# Side-chain replacements in an antibody against a ParB family protein

The antibody covers two helical stretches of its target, the loop that joins them and the end of the chain. The target is a ParB/RepB/Spo0J family partition protein from Gammaproteobacteria, possibly a single domain of it.

Target sequence: MSEEEIAAAFFVSVQVVKQRLRLASVSPALLDIYADDGMSLDQLMAFAVNPDHERQQQVWQAVQRSHNKEPYYIRRLLTE

Starting antibody Fv: VH: EVQLVESGGGLVQPGGSLRLSCAASGFTISKSIMSWVRQAPGKGLEWVATISPSDGNTYYLDSVKGRFTISRDSSKNTLYLQMNSLRAEDTAVYYCAPDPNTPGAYWGQGTLVTVSS VL: DIQMTQSPSSLSASVGDRVTITCKASQNIIPSVAWYQQKPGKAPKTLIYLANSLQTGVPSRFSGSGSGTDFTLTISSLQPEDFATYFCLQDLISPATFGQGTKVEIK

Modelled complex:
């Protein structure tokens, strides 16, 4: 079933479906931080580009000590 | 074409103040991590201050913390460094620069600050 | 704070030589390391970001590598315009810190 077919079946946009499927790849530890308002949604979505949970947590710890916490930088650290 | 132009440097006595400006064209300062980096004559590069675009958080070199304030004015597309309580060791060329991950990642030409009796 | 120790502090080389400059971080870091070129009287120019990514407009003879604590800038065939001072920067952990610089001179 395509993303478009899922969106239609649940009466949501294809974009919402894509976001929710990507969040399945995010470490539960980071989801807990988001749930406690420890990061923005845009930051959380940036972690989804790399499903390696150990790498995600490593990048989160580094970013906490950084002057650059922007979603684009998180994505760059995860894909380079 | 991206251009960053620093201004406001000059000769000032210890304890004095200066305000540096960095005017940008072809580049939106408010959407980027922006930093001031300085270079004492004949010396290496030293990071001084950074401002974050999303939340406006600021970060400083310990030796300038409490004396320098980084800020920006989005309507003028300009970055600032307010320098108070200047010391001889603050003598340097001051550059403004986006983070190195920005496409085209150019620095301005620098503005000289001399702190001398 | 993370110290970046750059070596050598200077080197002499001829046009066509392969030049290697190293930078060592005082602790393991995710490789968010940039390399800059600076000519006398000029502002620095970004060459490499994220340890190994070539910045727009930079010739392909420049390359970067490294992970952990050890990072390298290589110039595969030195050109006359490459005689300059080179700096590394770690921009991951605040405060961002530069290496001391390496001056590349004509032999």
């Amino acid at each position: 079933m395509s993303e478009e077919e899922i969106a239609a079946a649940f009466f949501v946009s294809v974009q919402v479906v894509k976001q929710r499927l990507r969040l399945a790849s995010v470490s539960p530890a980071l989801l807990d931080i988001y749930a406690d308002d420890g990061m923005s949604l845009d930051q959380l979505m940036a972690f989804a580009v790399n499903p390696d949970h150990e790498r995600q947590q490593q990048v989160w710890q580094a970013v906490q000590r950084s002057h650059n916490k922007e979603p684009y930088y998180i994505r760059r650290l995860l894909t380079e | 074409e991206v251009q960053l132009v620093e201004s406001g440097g000059g000769l000032v006595q210890p304890g004095g103040s200066l305000r540096l400006s960095c005017a940008a064209s072809g580049f939106t300062i408010s959407k980027s991590i922006m930093s001031w980096v300085r270079q004492a004559p004949g010396k290496g590069l030293e990071w001084v201050a950074t401002i974050s675009p999303s939340d406006g958080n600021t970060y400083y070199l310990d030796s300038v913390k409490g004396r320098f304030t980084i800020s920006r004015d989005s309507s003028k597309n300009t970055l600032y460094l307010q320098m108070n309580s200047l010391r001889a060791e603050d003598t340097a060329v001051y550059y403004c620069a986006p983070d190195p991950n920005t496409p085209g990642a150019y620095w301005g030409q620098g503005t000289l600050v001399t702190v001398s009796s | 704070d993370i110290q970046m120790t750059q070596s050598p502090s200077s080197l002499s080389a001829s046009v066509g030589d392969r030049v290697t400059i190293t930078c060592k971080a005082s602790q393991n870091i995710i490789p968010s390391v940039a390399w800059y070129q600076q000519k006398p009287g000029k502002a620095p120019k970004t060459l490499i970001y994220l340890a190994n990514s070539l910045q727009t407009g930079v010739p392909s003879r420049f390359s970067g590598s490294g992970s952990g604590t050890d990072f390298t800038l290589t110039i595969s065939s030195l050109q006359p315009e490459d005689f300059a001072t080179y700096f590394c920067l770690q921009d991951l952990i605040s405060p961002a810190t530069f290496g001391q610089g390496t001056k590349v001179e004509i032999k």

Nothing here is measured: structures and effects on binding are all model predictions. Numbering runs sequentially along each chain and follows no antibody scheme. Each candidate is built on the running best, initially the starting design.

## 1. Heavy-chain 99

Problem: Does heavy-chain D to Y at position 99 leave predicted binding better or worse than the running best?

Solution: Far worse. Heavy-chain D99, in CDR-H3, hydrogen-bonds to target Y72. Losing that bond may matter in this setting, but the candidate has no reliable modelled position to confirm it.

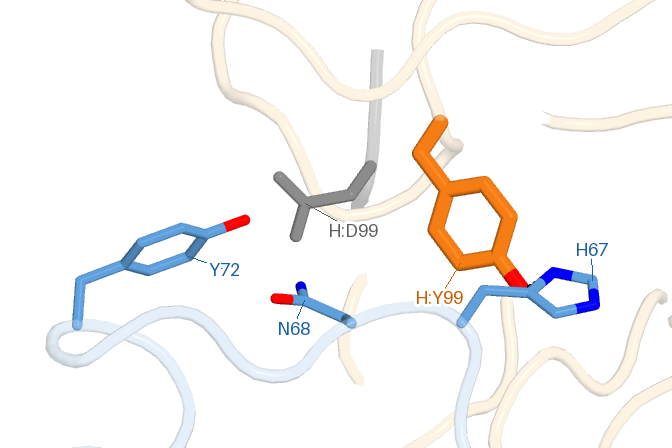
Heavy-chain D to Y at position 99 near target H67, N68 and Y72, with the old side chain gray, the new orange and target residues blue. These views use one predicted model apiece and draw its polar contacts as dashes; the text follows the consensus of the predictions, so the two can differ.

## 2. Light-chain 94

Problem: How does predicted binding shift, if at all, with light-chain S to I at position 94?

Solution: It shifts sharply downward. Light-chain S94, in CDR-L3, forms a backbone-to-backbone hydrogen bond with target R65. A branched side chain might hinder that close approach, though the candidate's placement is uncertain.

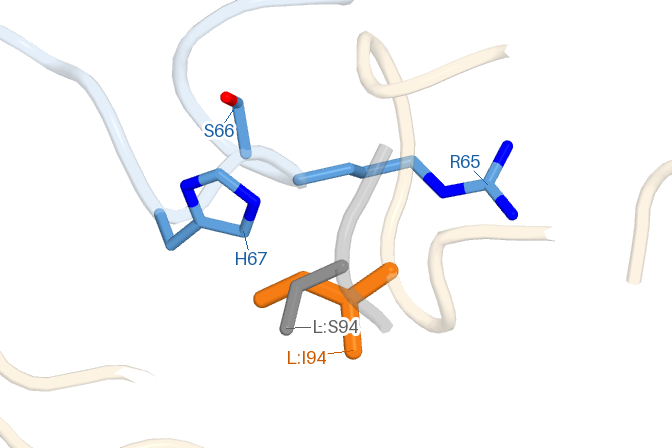
Light-chain S to I at position 94 near target R65, S66 and H67.

## 3. Light-chain 50

Problem: Does light-chain L to K at position 50 cost predicted affinity?

Solution: Yes, a great deal. Light-chain L50, in CDR-L2, rests against target R76 and E80. Lysine could pair with the glutamate, but no dependable complex emerges, perhaps because its charge repels the arginine.

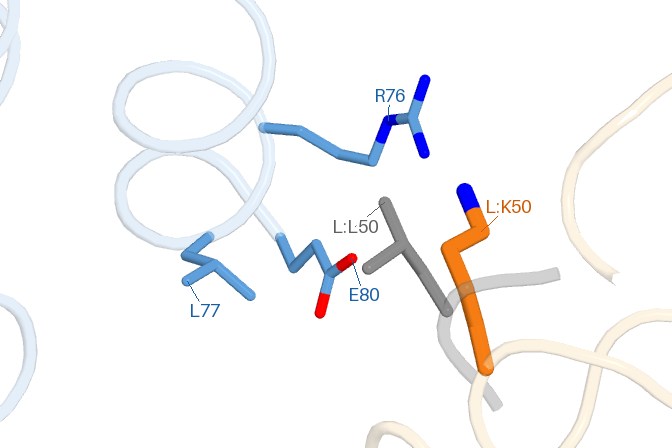
Light-chain L to K at position 50 near target R76, L77 and E80.

## 4. Heavy-chain 54

Problem: Is modelled binding better or worse with heavy-chain S to D at position 54?

Solution: Far worse. Heavy-chain S54, in CDR-H2, hydrogen-bonds to target E70. The new contacts are uncertain, but aspartate plausibly turns that pairing into repulsion between negative charges.

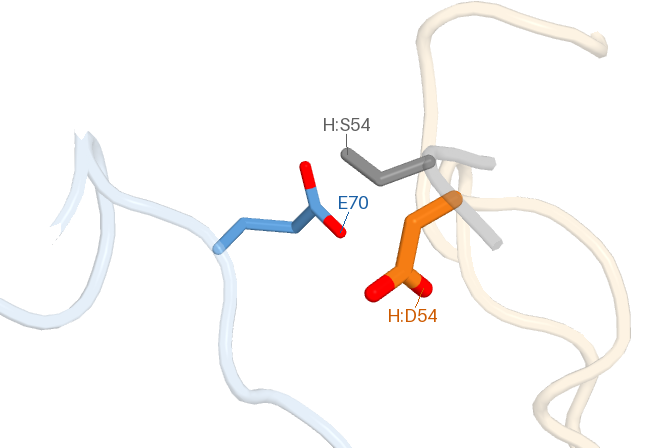
Heavy-chain S to D at position 54 near target E70, overlaid on the earlier design's pose.

## 5. Heavy-chain 101 and light-chain 92

Problem: How does computed binding shift with heavy-chain N to D at position 101 and light-chain L to I at position 92?

Solution: It falls steeply. Heavy-chain N101 only grazes target Y72, Y73 and R76, whereas light-chain L92 nestles against target A62, Y73 and L77. The candidate cannot be placed reliably, and either the added charge or the altered branching could be responsible.

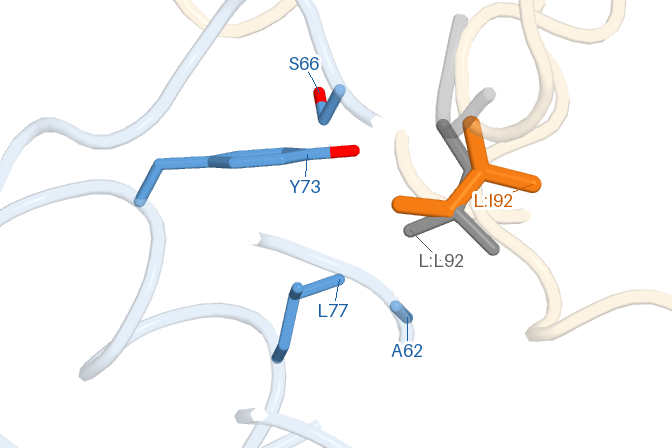
Light-chain L to I at position 92 near target A62, S66, Y73 and L77, overlaid on the earlier pose.

## 6. Heavy-chain 52 and 59, light-chain 94

Problem: Is predicted affinity lost with heavy-chain S to N at position 52, heavy-chain Y to T at position 59 and light-chain S to P at position 94?

Solution: Yes, heavily. Heavy-chain S52 hydrogen-bonds to target E70, heavy-chain Y59 lies against target H67, and light-chain S94 bonds to the target R65 backbone. Threonine has less reach than tyrosine and proline lacks a backbone NH, but without a trustworthy complex the cause stays open.

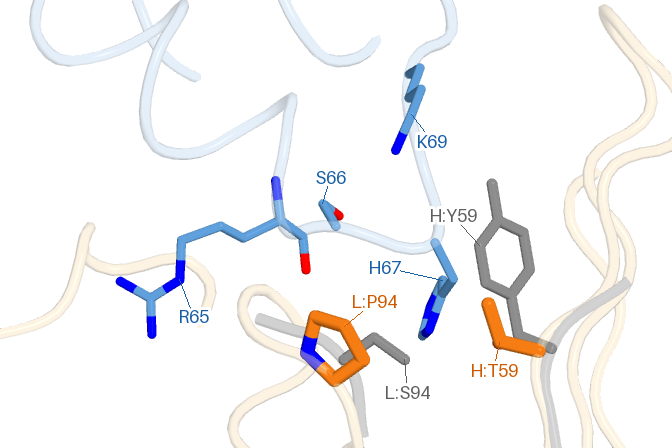
Light-chain S to P at position 94 and heavy-chain Y to T at position 59 near target R65, S66, H67 and K69, overlaid on the earlier pose.

## 7. Light-chain 92

Problem: Does light-chain L to W at position 92 make predicted binding better or worse?

Solution: Worse. Tryptophan keeps the backbone hydrogen bond to target S66, leans on that residue and bonds to the target A62 backbone, but gives up leucine's packing against target A62, Y73 and L77. Light-chain S94 also loses its bond to target R65, suggesting that the bulky ring unsettles its neighbours.

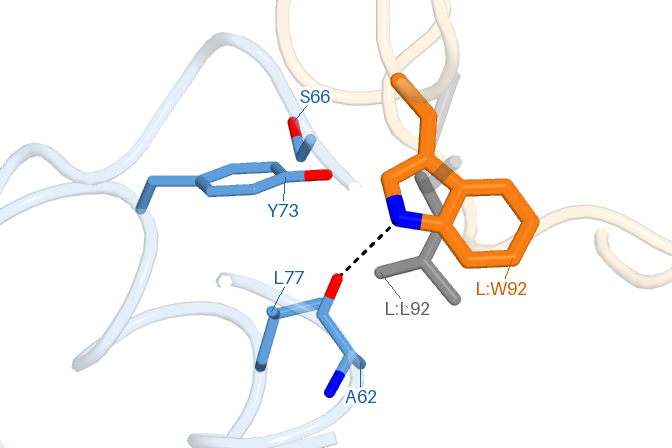
Light-chain L to W at position 92 near target A62, S66, Y73 and L77.

## 8. Heavy-chain 33

Problem: How does modelled binding move, if at all, with heavy-chain I to Y at position 33?

Solution: It moves far downward. Heavy-chain I33, in CDR-H1, sits against target loop residues N68 and E70. Tyrosine may be too large here, although its contacts are unresolved.

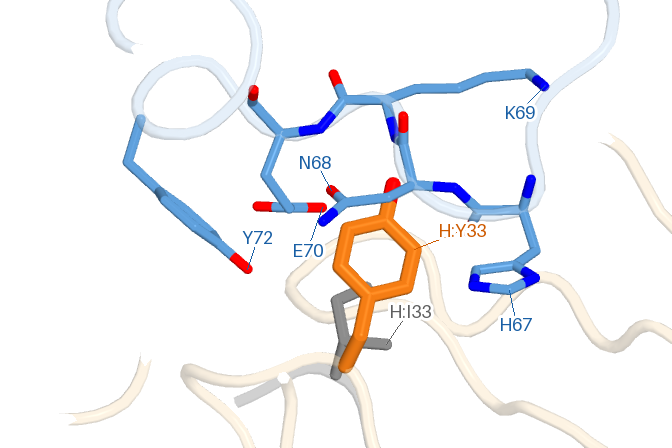
Heavy-chain I to Y at position 33 near target H67, N68 and E70, overlaid on the earlier pose.

## 9. Light-chain 93

Problem: Does light-chain I to T at position 93 reduce expected affinity?

Solution: Yes, greatly. Light-chain I93, in CDR-L3, lies against target A62 and R65. Smaller, polar threonine probably covers this helical surface less well, though no reliable arrangement shows it.

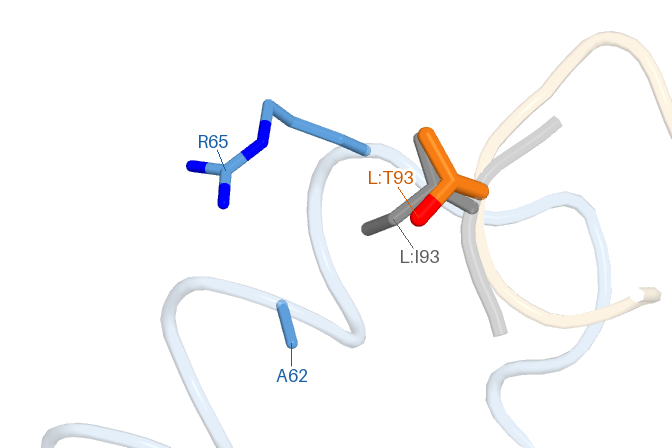
Light-chain I to T at position 93 near target A62 and R65.

## 10. Heavy-chain 99 and light-chain 93

Problem: Is predicted binding better or worse with heavy-chain D to K at position 99 and light-chain I to V at position 93?

Solution: Far worse. Lysine reverses the charge of a residue bonded to target Y72, and valine trims one touching target A62 and R65. The complex is uncertain, and the effects cannot be separated. The starting design remains the running best.

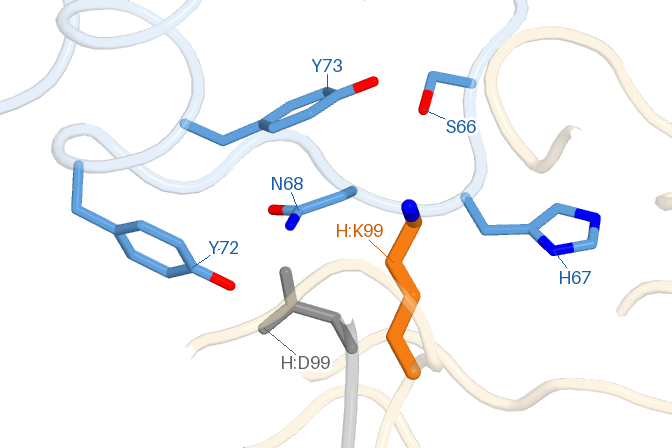
Heavy-chain D to K at position 99 near target N68, Y72 and Y73.

## 11. Light-chain 30

Problem: How does computed binding shift with light-chain I to Y at position 30?

Solution: It shifts upward. In CDR-L1, isoleucine touches target Q58 and V59, while tyrosine touches V59 and L77, so the longer ring may help by bridging the helices. Across the interface, heavy-chain I33, S52 and P53 let go of target E70, while heavy-chain I33, W47 and S52 engage target H67. The replacement is carried forward.

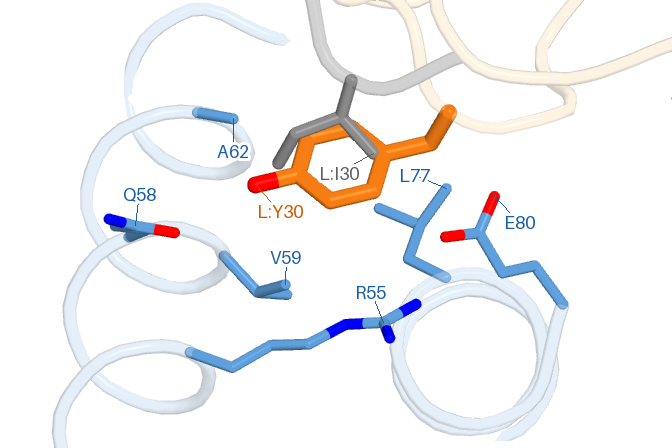
Light-chain I to Y at position 30 near target Q58, V59 and L77.

## 12. Light-chain 31 and 96

Problem: Is predicted affinity lost with light-chain P to I at position 31 and A to P at position 96?

Solution: No, predicted affinity rises. Light-chain I31 keeps proline's contact with target R76 and E80, but not L77. Light-chain P96 settles against target H67, which alanine only brushed. Heavy-chain T50 gains a hydrogen bond to that histidine, although heavy-chain S52 loses its bond there and light-chain bonds to target R76 disappear. A snugger fit around the histidine may explain the gain, but neither replacement is tested alone. Both are kept.

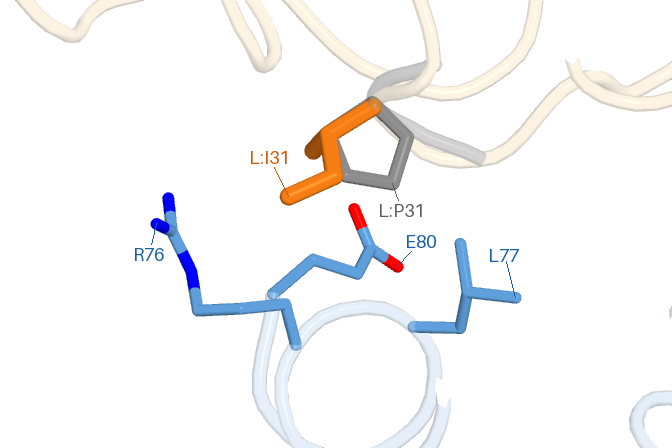
Light-chain P to I at position 31 near target R76, L77 and E80.

## 13. Heavy-chain 99 and 101, light-chain 91

Problem: Is modelled binding better or worse with heavy-chain D to Y at position 99, heavy-chain N to H at position 101 and light-chain D to N at position 91?

Solution: Better. Heavy-chain Y99 rests on target N68, and heavy-chain H101 keeps asparagine's hydrogen bond to target Y72 while adding packing against Y73. The light-chain N91 backbone bonds to target Y73, which the aspartate scarcely reached.

Unlike in candidate 1, heavy-chain D99 has no bond to target Y72 left to lose, which may make tyrosine acceptable; the accompanying replacements could also be responsible. All three join the running best.

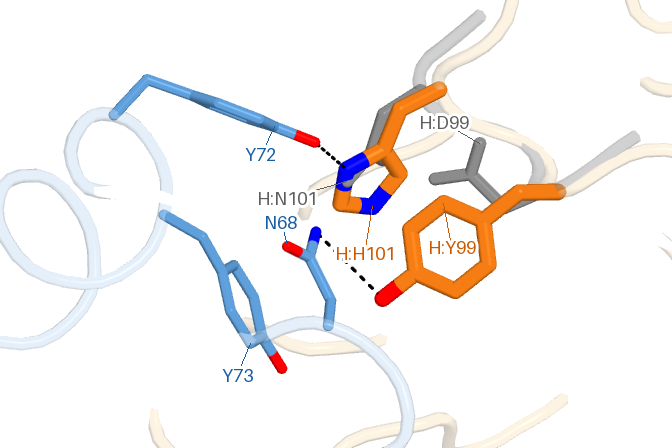
Heavy-chain N to H at position 101 and D to Y at position 99 near target N68, Y72 and Y73.

## 14. Heavy-chain 59 and 99, light-chain 94

Problem: How does predicted binding shift with heavy-chain Y to R at position 59, heavy-chain Y to S at position 99 and light-chain S to Q at position 94?

Solution: It drops sharply. The tyrosines cover target H67 and N68, and light-chain S94 now also hydrogen-bonds to target H67. The hold on this loop plausibly suffers, but the new contacts are unknown.

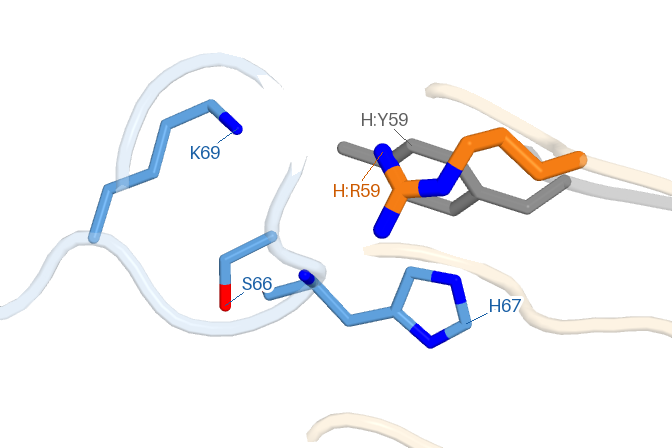
Heavy-chain Y to R at position 59 near target S66, H67 and K69, overlaid on the earlier pose.

## 15. Light-chain 32, 94 and 96

Problem: Is expected affinity lost with light-chain S to R at position 32, S to A at position 94 and P to A at position 96?

Solution: Yes, by a wide margin. Light-chain S32 hydrogen-bonds to target Y73, while light-chain S94 and P96 touch target H67. Arginine may crowd its site and the alanines may loosen theirs, but the model offers no firm placement.

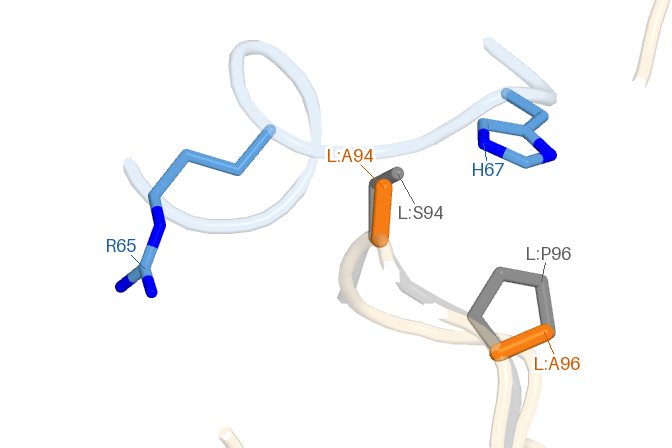
Light-chain S to A at position 94 and P to A at position 96 near target R65 and H67, overlaid on the earlier pose.

## 16. Heavy-chain 33, light-chain 93 and 94

Problem: Is computed binding better or worse with heavy-chain I to Y at position 33, light-chain I to W at position 93 and light-chain S to Q at position 94?

Solution: Far worse. The original residues fit against target A62, R65, H67 and N68, and every replacement adds bulk. Crowding is plausible, though the structure is too uncertain to show it.

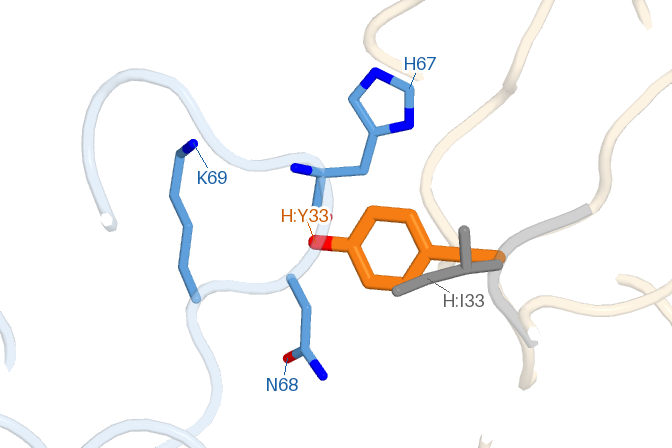
Heavy-chain I to Y at position 33 near target H67, N68 and K69, overlaid on the earlier pose.

## 17. Light-chain 92

Problem: How does predicted binding shift, if at all, with light-chain L to S at position 92?

Solution: It shifts far downward. Leucine presses against target A62 and L77 and bonds through its backbone to target S66, whereas serine hardly reaches the surface. Together with candidate 7, this suggests a site suited to a mid-sized hydrophobic side chain.

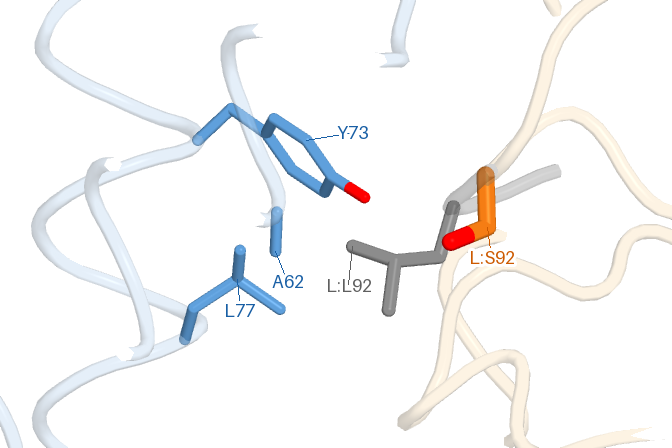
Light-chain L to S at position 92 near target A62, Y73 and L77.

## 18. Heavy-chain 33 and light-chain 94

Problem: Is modelled affinity lost with heavy-chain I to L at position 33 and light-chain S to T at position 94?

Solution: Yes, a great deal. Leucine still touches target H67 and N68. Threonine keeps the backbone bond to target R65 and bonds to the target H67 backbone, but lacks serine's packing on that histidine. Heavy-chain W47, Y99 and H101 lose packing on target H67, N68 and Y73, respectively. New contacts with target E70 and Y72 apparently do not compensate, and neither replacement can be singled out.

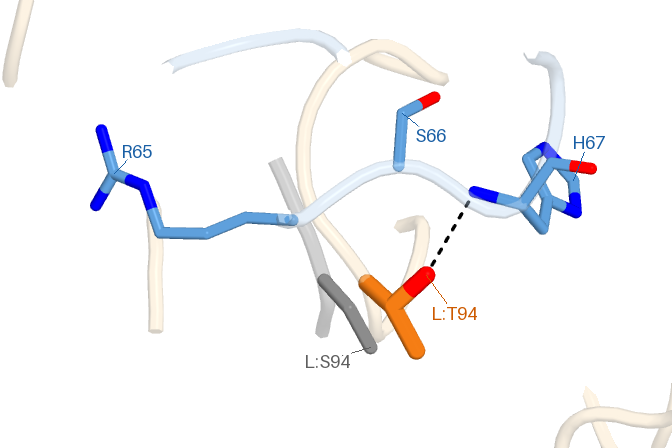
Light-chain S to T at position 94 near target R65, S66 and H67.

## What the target wants

Candidate 13 is the overall best, with far better predicted binding than the start. It carries heavy-chain Y99 and H101 and light-chain Y30, I31, N91 and P96.

Final sequence: VH: EVQLVESGGGLVQPGGSLRLSCAASGFTISKSIMSWVRQAPGKGLEWVATISPSDGNTYYLDSVKGRFTISRDSSKNTLYLQMNSLRAEDTAVYYCAPYPHTPGAYWGQGTLVTVSS VL: DIQMTQSPSSLSASVGDRVTITCKASQNIYISVAWYQQKPGKAPKTLIYLANSLQTGVPSRFSGSGSGTDFTLTISSLQPEDFATYFCLQNLISPPTFGQGTKVEIK

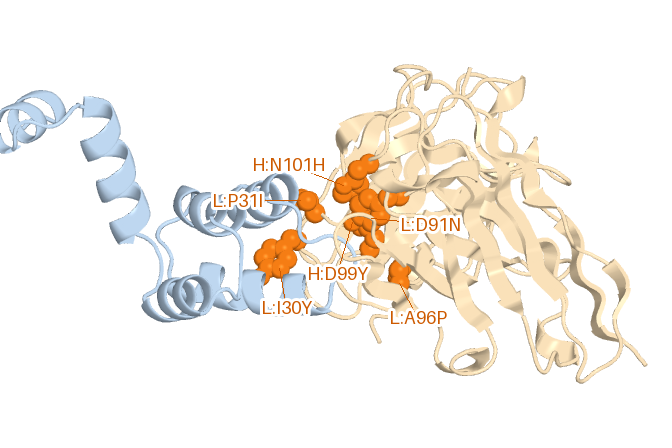
The final complex, with the target pale blue, the binder pale orange and side chains that differ from the start as orange spheres.

On the helices, the predictions favor well-fitted hydrophobic cover: an aromatic light-chain Y30 across target V59 and L77, and aliphatic light-chain L92 and I93 around target A62. Of the retained replacements, only light-chain Y30 shows a benefit on its own. Target Y72 and Y73 take hydrogen bonds from heavy-chain H101, light-chain S32 and the light-chain N91 backbone, with nonpolar light-chain L50 alongside.

At the loop, they favor enclosing target H67 with heavy-chain I33, W47, T50 and Y59 and light-chain P96, while a small light-chain S94 bonds to both that histidine and the target R65 backbone. Heavy-chain Y99 covers target N68, but appears to depend on its surroundings.

The predictions disfavor lysine at light-chain 50, aspartate at heavy-chain 54, tyrosine at heavy-chain 33, a much larger or smaller residue at light-chain 92, a small polar one at light-chain 93, and added bulk at light-chain 94.